# Editing a nanobody against 7,8-dihydroneopterin aldolase

Target, 7,8-dihydroneopterin aldolase from Actinomycetes: MSTGRTAGAGSPAGGGGPGAPRRGLDRIALRGVRARGRHGVLAHEREGGQWFVVDVVLELDTAPAAATDDLALTADYGAVARAVVGLVEGEPVALVETLAERVAALCLAQGPVQAVEVTVHKPQAPVDVPFEDVAVTVRRTRG

Starting nanobody, numbered sequentially along the chain: QVQLQESGGGLVQAGGSLRLSCAASGNSSLLDVMGWYRQAPGKEREFVAAIIGSSFTEYADSVKGRFTISRDNAKNTVYLQMNSLKPEDTAVYYCASGLFEYWGQGTQVTVSS

Here is the predicted structure of the unmutated complex.
């Protein structure tokens, strides 16, 4: 019996049973992945393409990987970055929202990732007023 | 909602091949991303392969070069062609969609040595 353990007034409400995700998951951020893509509805977008920038924040419990120094127990952000570039450079879609969904799905498909926040920037969007950026952010959880 | 039904599992000798099918129906927006997972007895369910849109694919390292995921959008069906099968590939294989919220019932694949 460890010293110092005392009966409390009660355990805090909450806490997980088996399988419940830990509150306040850890984060791995991959920011500024740039690639050219042909996403959009206008002819010049589909033919000439434009720059897209993708930020990804992966949410997972990193403690198991850190405890054993085991790369297999964490997210491979190099592989994620390469896959994001491949997706952006590949099959065009009409909406930035669709691209963000596909990036989220890619991140959630493998490894210990529990949730992801994806931001897709389209700074060259065909908006006919002065602006700095158009971005769509989605957060998705593994179902 | 999405409904997923796997087929094509069975018993095969090491070095052999199987082709799994996953018939899907329901909300088409939830079918844009589909994938395969597997679970061996006493092990956690693990990722095998995913297809996003018409042709973007990802594979677990353990199956790269041996397994191929594909889809037929006219039939709303996703396939997993499994070649050069090993006893380690023995598992229940599950089809998944909708950011992996929807799952089929699974199909057993058994690879004998």
């Amino acid at each position: 019996m460890s010293t110092g353990r005392t009966a409390g007034a009660g355990s805090p409400a909450g806490g997980g049973g088996p399988g419940a995700p830990r509150r306040g998951l850890d984060r791995i951020a991959l920011r500024g992945v740039r690639a050219r893509g042909r996403h959009g509805v206008l002819a010049h977008e589909r033919e000439g393409g434009q720059w897209f920038v993708v930020d990804v924040v992966l949410e997972l419990d990193t403690a198991p990987a850190a405890a054993t120094d085991d790369l297999a127990l964490t997210a491979d952000y190099g592989a994620v970055a390469r896959a994001v570039v491949g997706l952006v450079e590949g099959e065009p879609v009409a909406l930035v929202e669709t691209l963000a969904e596909r990036v989220a799905a890619l991140c959630l498909a493998q490894g210990p990732v529990q949730a992801v926040e994806v931001t897709v920037h389209k700074p060259q969007a065909p908006v006919d007023v002065p602006f700095e950026d158009v971005a769509v952010t989605v957060r998705r959880t593994r179902g | 909602q999405v409904q997923l039904q796997e087929s094509g599992g069975g018993l095969v000798q090491a070095g052999g091949s199987l082709r799994l099918s996953c018939a899907a129906s329901g909300n088409s927006s939830l079918l844009d991303v589909m994938g395969w997972y597997r679970q061996a007895p006493g092990k956690e369910r693990e990722f095998v392969a995913a297809i996003i849109g018409s042709s973007f694919t990802e594979y677990a390292d353990s199956v790269k070069g041996r397994f191929t995921i594909s889809r037929d959008n006219a039939k709303n069906t996703v396939y997993l062609q499994m070649n050069s099968l090993k006893p380690e590939d023995t598992a229940v294989y599950y089809c998944a969609s909708g950011l992996f919220e929807y799952w089929g019932q699974g199909t057993q694949v058994t690879v004998s040595s």

All structures and binding outcomes here were computed, not measured.

## Design 1: D32E and E101T

With D32E and E101T in the binder, predicted binding fell sharply. Asp32 in CDR1 had formed a salt bridge with target Arg102, and the binder's Glu101 in CDR3 had rested against target Gly143. The variant could not be placed reliably. Glutamate keeps the charge but may be too long for that bridge, though either edit could have been responsible. The starting design remained the current lead.

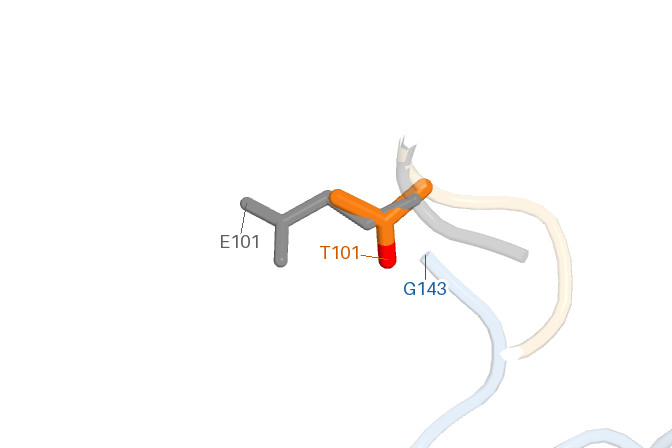
E101T near target Gly143, laid onto the earlier pose, with the old side chain gray, the new one orange and the target blue. The close-ups each come from a single predicted structure, whose polar contacts are dashed; the discussion ignores those that don't recur across predictions.

## Design 2: E58Y

After E58Y, the complex was predicted to form more readily. Glu58 in CDR2 had lain against target Leu106, and tyrosine extended that contact to Ala109. An aromatic ring probably suited this nonpolar helical patch better than a carboxylate did. Framework Tyr37 lost its hydrogen bond to the target's Ala109 backbone, and Phe47 lost contact with target Gln110, yet this became the current lead.

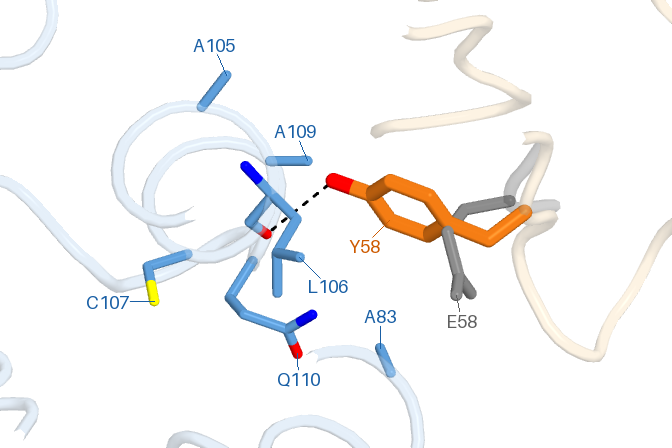
E58Y with target Ala83, Leu106, Ala109 and Gln110.

## Design 3: V33I and L99Y

The V33I and L99Y pair was classed as lowering predicted affinity. Binder residue 33 touched target Ala105 before and after. In CDR3, Tyr99 kept leucine's contacts with target Ala105 and Arg140, reached Leu108, and hydrogen-bonded to the target's Glu101. The added contacts did not explain the decline, and neither edit was kept.

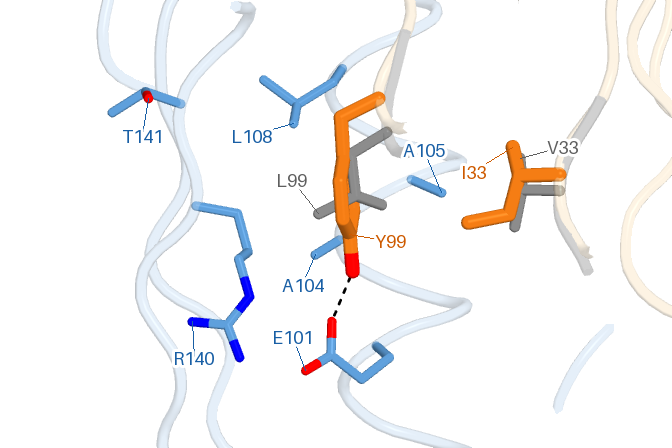
L99Y and V33I with target Glu101, Ala105, Leu108 and Arg140.

## Design 4: I52V

The I52V variant's computed affinity decreased. Ile52 in CDR2 had spanned target Arg102 and Leu106, whereas the shorter valine reached only Arg102. In this pose, removing a methyl group probably loosened the packing. Binder Tyr37 regained its hydrogen bond to the target's Ala109 backbone, but the current lead stood.

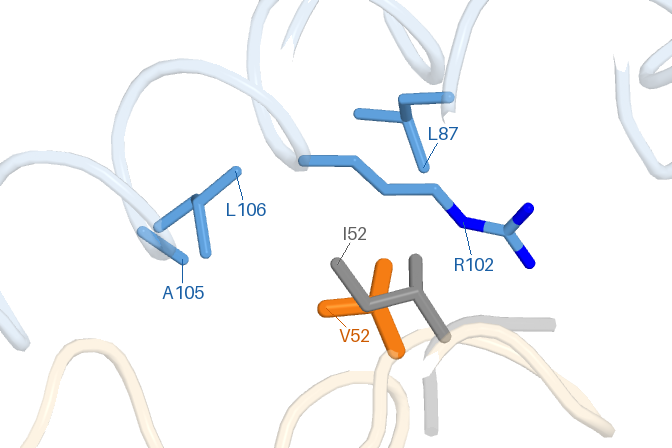
I52V with target Leu87, Arg102 and Leu106.

## Design 5: V33I, S54D and L99Y

Together, V33I, S54D and L99Y were predicted to give looser binding than the current lead. Ile33 stayed on target Ala105, while Tyr99 added packing on target Ala104 and Leu108 and bonded to both the side chain and backbone of target Glu101. Asp54 kept serine's backbone hydrogen bond to target Glu91 but traded the side-chain bond for a close approach of like charges. No single cause was isolated, and the set was dropped.

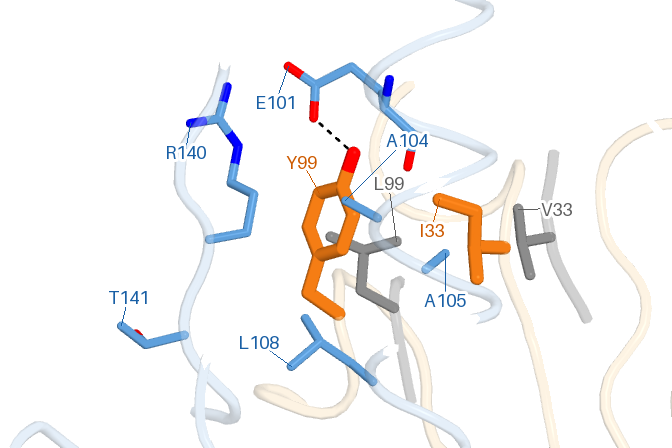
L99Y and V33I with target Glu101, Ala104, Ala105 and Leu108.

## Design 6: G53Q and F56L

Making G53Q and F56L sent predicted binding far down. Gly53 had only grazed target Glu91 and Arg102, while Phe56 had covered target Ala83, Gly86 and Leu87. No dependable pose emerged. Glutamine may have crowded the CDR2 loop, or leucine may have fitted the shallow surface over Gly86 less well than a flat ring. Both were discarded.

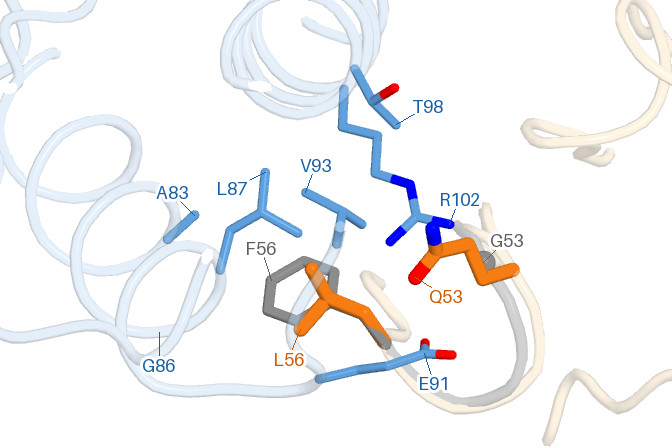
F56L and G53Q laid onto the earlier pose, with target Ala83, Gly86, Leu87, Glu91 and Arg102.

## Design 7: L30D, S54D and F100W

With L30D, S54D and F100W, the complex was expected to form more readily. Trp100 in CDR3 retained phenylalanine's packing on target Leu108 and Ala109 and added a hydrogen bond to the Ala105 backbone, which an indole NH can donate and a phenyl ring cannot. That was a plausible source of the gain, though it was not isolated.

Binder residue 30 had no lasting target contact in either form, Asp54 again sat near the like charge of target Glu91, and Ile52 lost touch with target Leu106. All three edits passed into the current lead.

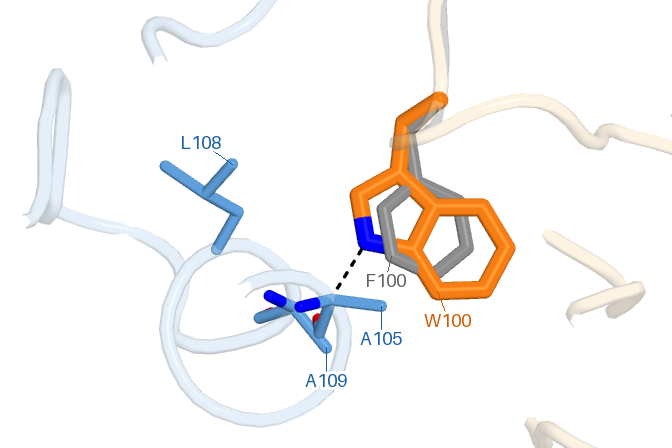
F100W with target Ala105, Leu108 and Ala109.

## Design 8: V33I and L99Y

On this background, V33I and L99Y were modelled as affinity-lowering. Ile33 preserved valine's contact with target Ala105. Tyr99 held on to target Ala105 and Arg140, picked up Ala104, and hydrogen-bonded to target Glu101. Once more the contacts offered no clear reason for the loss, and the pair was set aside.

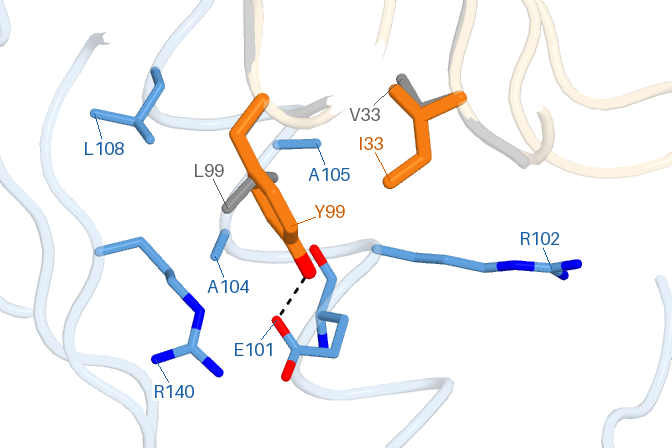
L99Y and V33I with target Glu101, Ala104, Ala105 and Arg140.

## Design 9: Y58R and E101M

Predicted affinity decreased greatly for the variant carrying Y58R and E101M. In the current lead, Tyr58 lay against target Ala83 and Leu106 and hydrogen-bonded to Gln110, whereas binder Glu101 merely brushed target Gly143. The variant's placement was uncertain. Putting a charge in place of the ring on that nonpolar patch seemed the likelier problem, and neither edit went forward.

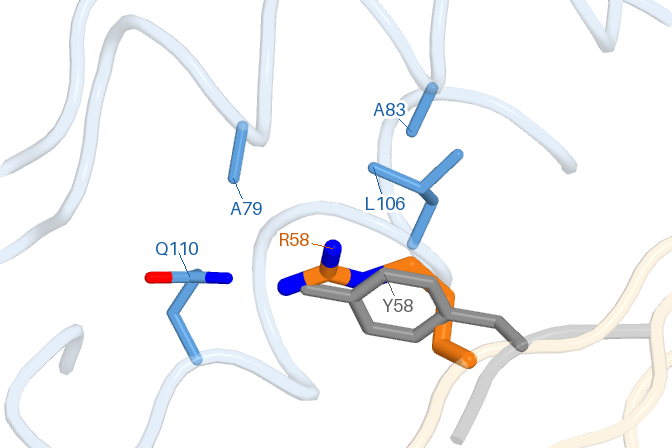
Y58R with target Ala79, Ala83, Leu106 and Gln110.

## Design 10: S55N and Y58V

The prediction flagged S55N with Y58V as probably much looser than the current lead. Binder residue 55 scarcely touched target Glu91 as either serine or asparagine. Val58 lost tyrosine's hold on target Ala83, Leu106 and Gln110, and the binder shifted. Valine was presumably too short to reach that surface. The current lead was unchanged.

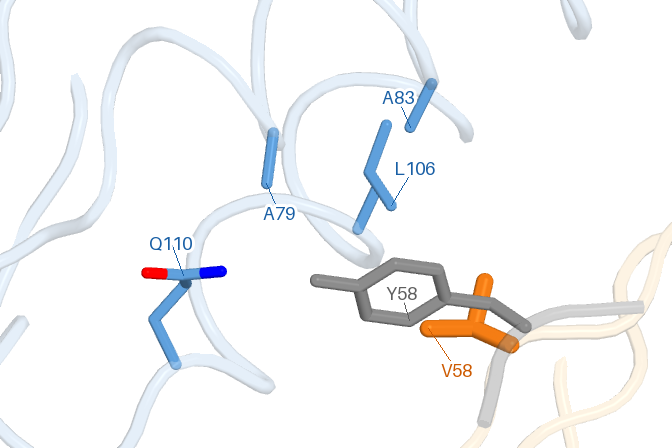
Y58V with target Ala79, Ala83, Leu106 and Gln110.

## Design 11: D32T and L99I

When D32T and L99I were made, modelled binding dropped steeply, with no trustworthy pose. Neutral threonine could not reproduce Asp32's salt bridge to target Arg102, and isoleucine's branching near the backbone may have disturbed the fit Leu99 had against target Ala105 and Arg140. Their effects could not be separated, and both were dropped.

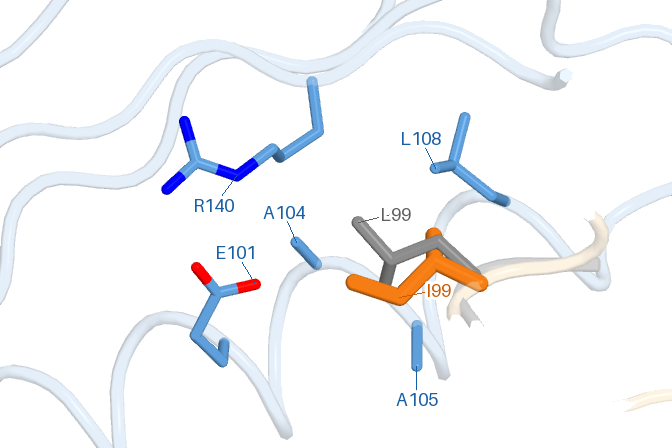
L99I laid onto the earlier pose, with target Glu101, Ala105 and Arg140.

## Design 12: L99F

After L99F, the complex was predicted to form less readily. Phe99 kept leucine's contacts with target Ala105 and Arg140, added target Glu101 and Leu108, and made a main-chain hydrogen bond with Gly143. As with tyrosine earlier, a ring at this spot touched more of the target yet fared worse, for reasons the contacts did not reveal. Leucine stayed.

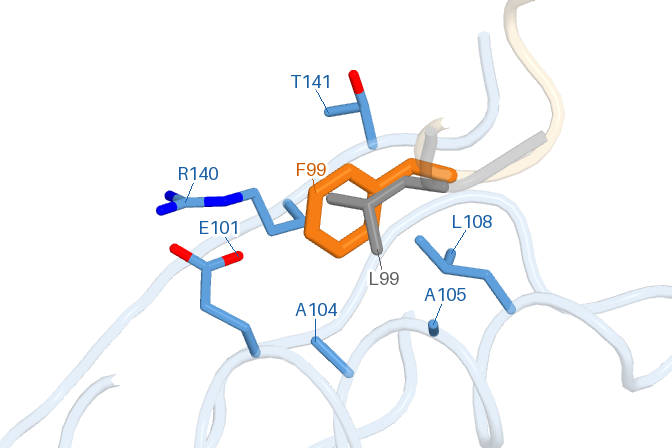
L99F with target Glu101, Ala105, Leu108 and Arg140.

## Design 13: I52Y

I52Y was computed to be strongly affinity-lowering. Ile52 had packed against target Arg102, the same residue that paired with binder Asp32. With tyrosine there was no convincing pose, suggesting that this space could not take a large ring. The edit was not kept.

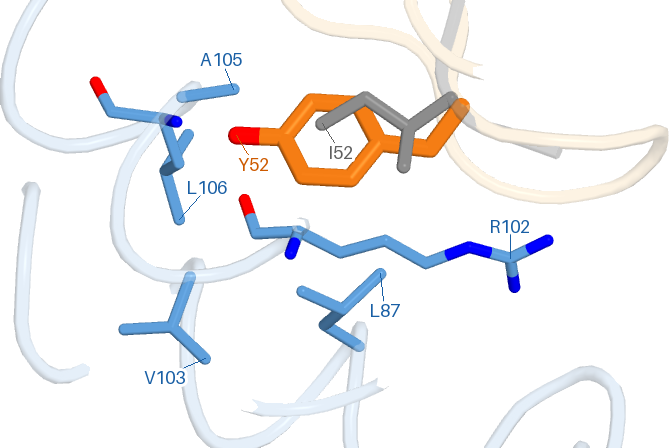
I52Y laid onto the earlier pose, with target Leu87, Arg102 and Leu106.

## Design 14: Y58D and W100F

With Y58D and W100F, expected affinity decreased sharply, and the binder could not be positioned with confidence. Aspartate put a short, charged group where Tyr58 had met target Ala83, Leu106 and Gln110, while phenylalanine removed Trp100's donor to the target's Ala105 backbone. Since earlier leads had tolerated Phe100, suspicion fell more on Y58D. Both were discarded.

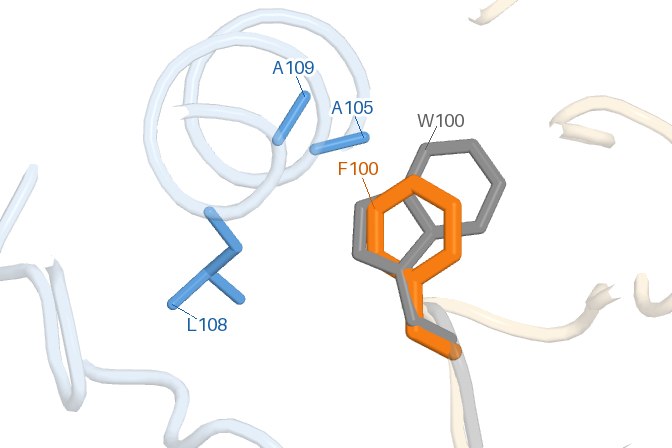
W100F with target Ala105, Leu108 and Ala109.

## Design 15: L31F and L99Y

The prediction flagged L31F with L99Y as probably tighter than the current lead. Residue 31 in CDR1 made no persistent target contact before or after, but the pose moved. Where Leu99 had touched target Ala105 and Arg140, Tyr99 lay against target Glu101 and Arg102. Trp100 left target Leu108 and Ala109 to pack on Ala105, and Tyr58 lost target Ala83.

Every earlier Tyr99 design had included V33I and lacked L31F. Phe31 may have reshaped the loops so that tyrosine sat differently, but no variant tested that alone. Both edits joined the current lead.

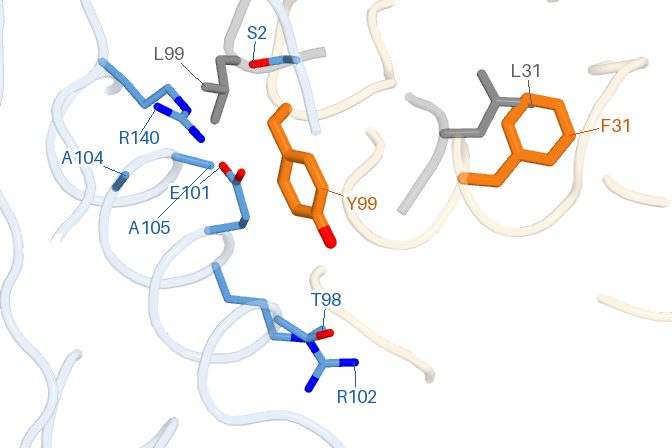
L99Y and L31F with target Glu101, Arg102, Ala105 and Arg140.

## Design 16: V33I and I52V

With V33I and I52V, predicted binding went up. Ile33 only skimmed target Ala105 and Leu106, where valine had packed on Ala105. Val52 kept the contacts isoleucine had by then with target Leu87 and Arg102 and added Leu106, the residue it had lost in design 4. Tyr58 recovered target Ala83, and Tyr99 gained target Ala105. In the shifted pose, the smaller residue at 52 may have let the binder settle closer, although neither edit could be credited alone. Both were kept.

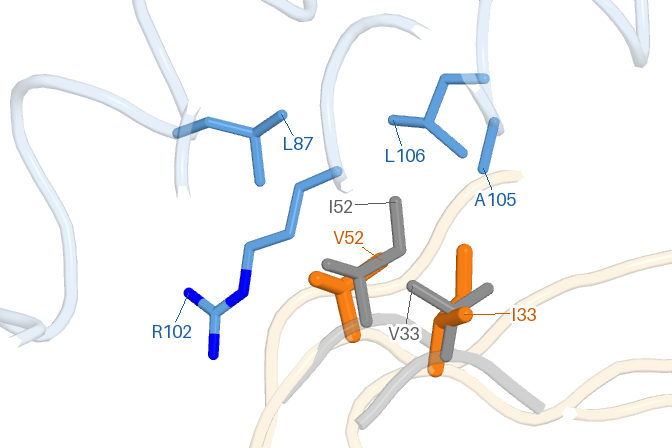
I52V and V33I with target Leu87, Arg102, Ala105 and Leu106.

## The best design and what the target favored

Design 16 was the best overall, with a confidently modelled interface and far better predicted binding than the start. It carried L30D, L31F, V33I, I52V, S54D, E58Y, L99Y and F100W.

Final sequence: QVQLQESGGGLVQAGGSLRLSCAASGNSSDFDIMGWYRQAPGKEREFVAAIVGDSFTYYADSVKGRFTISRDNAKNTVYLQMNSLKPEDTAVYYCASGYWEYWGQGTQVTVSS

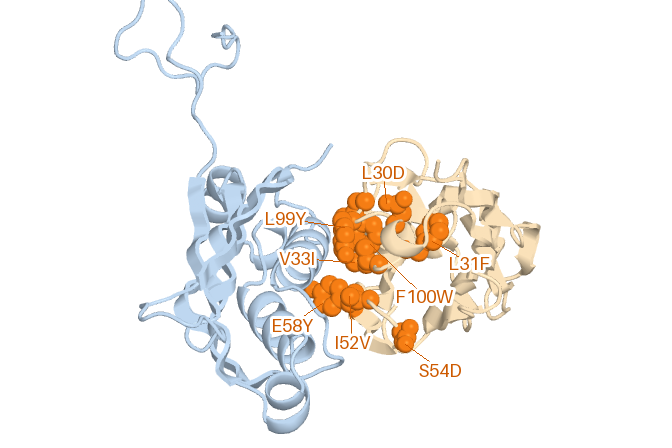
The final complex, with the target pale blue, the binder pale orange and side chains that differ from the start as orange spheres.

The predictions favored aromatic side chains on the target's largely nonpolar helical surface: Phe56 on Gly86 and Leu87, framework Phe47 on Ala109, and Tyr58 on Ala83 and Leu106 with a hydrogen bond to Gln110. Tyr58 was the only gain traced to a single edit. In CDR3, the preferred combination had Trp100 bonded to the target's Ala105 backbone and Tyr99 across target Glu101, Arg102 and Ala105.

Around target Arg102, the predictions favored Asp32 for the salt bridge and a compact aliphatic residue at binder position 52. Position 54 held target Glu91 through a backbone hydrogen bond as either serine or aspartate, though the added charge was never shown to help.

They argued against a bulky ring at 52 and against charged or short residues at 58. Designs replacing Asp32, or Gly53 and Phe56, also fared badly, always as paired edits. Tyr99, Ile33 and Val52 appeared in improved designs only with Phe31 present and the pose shifted, so the predictions supported them in that setting alone.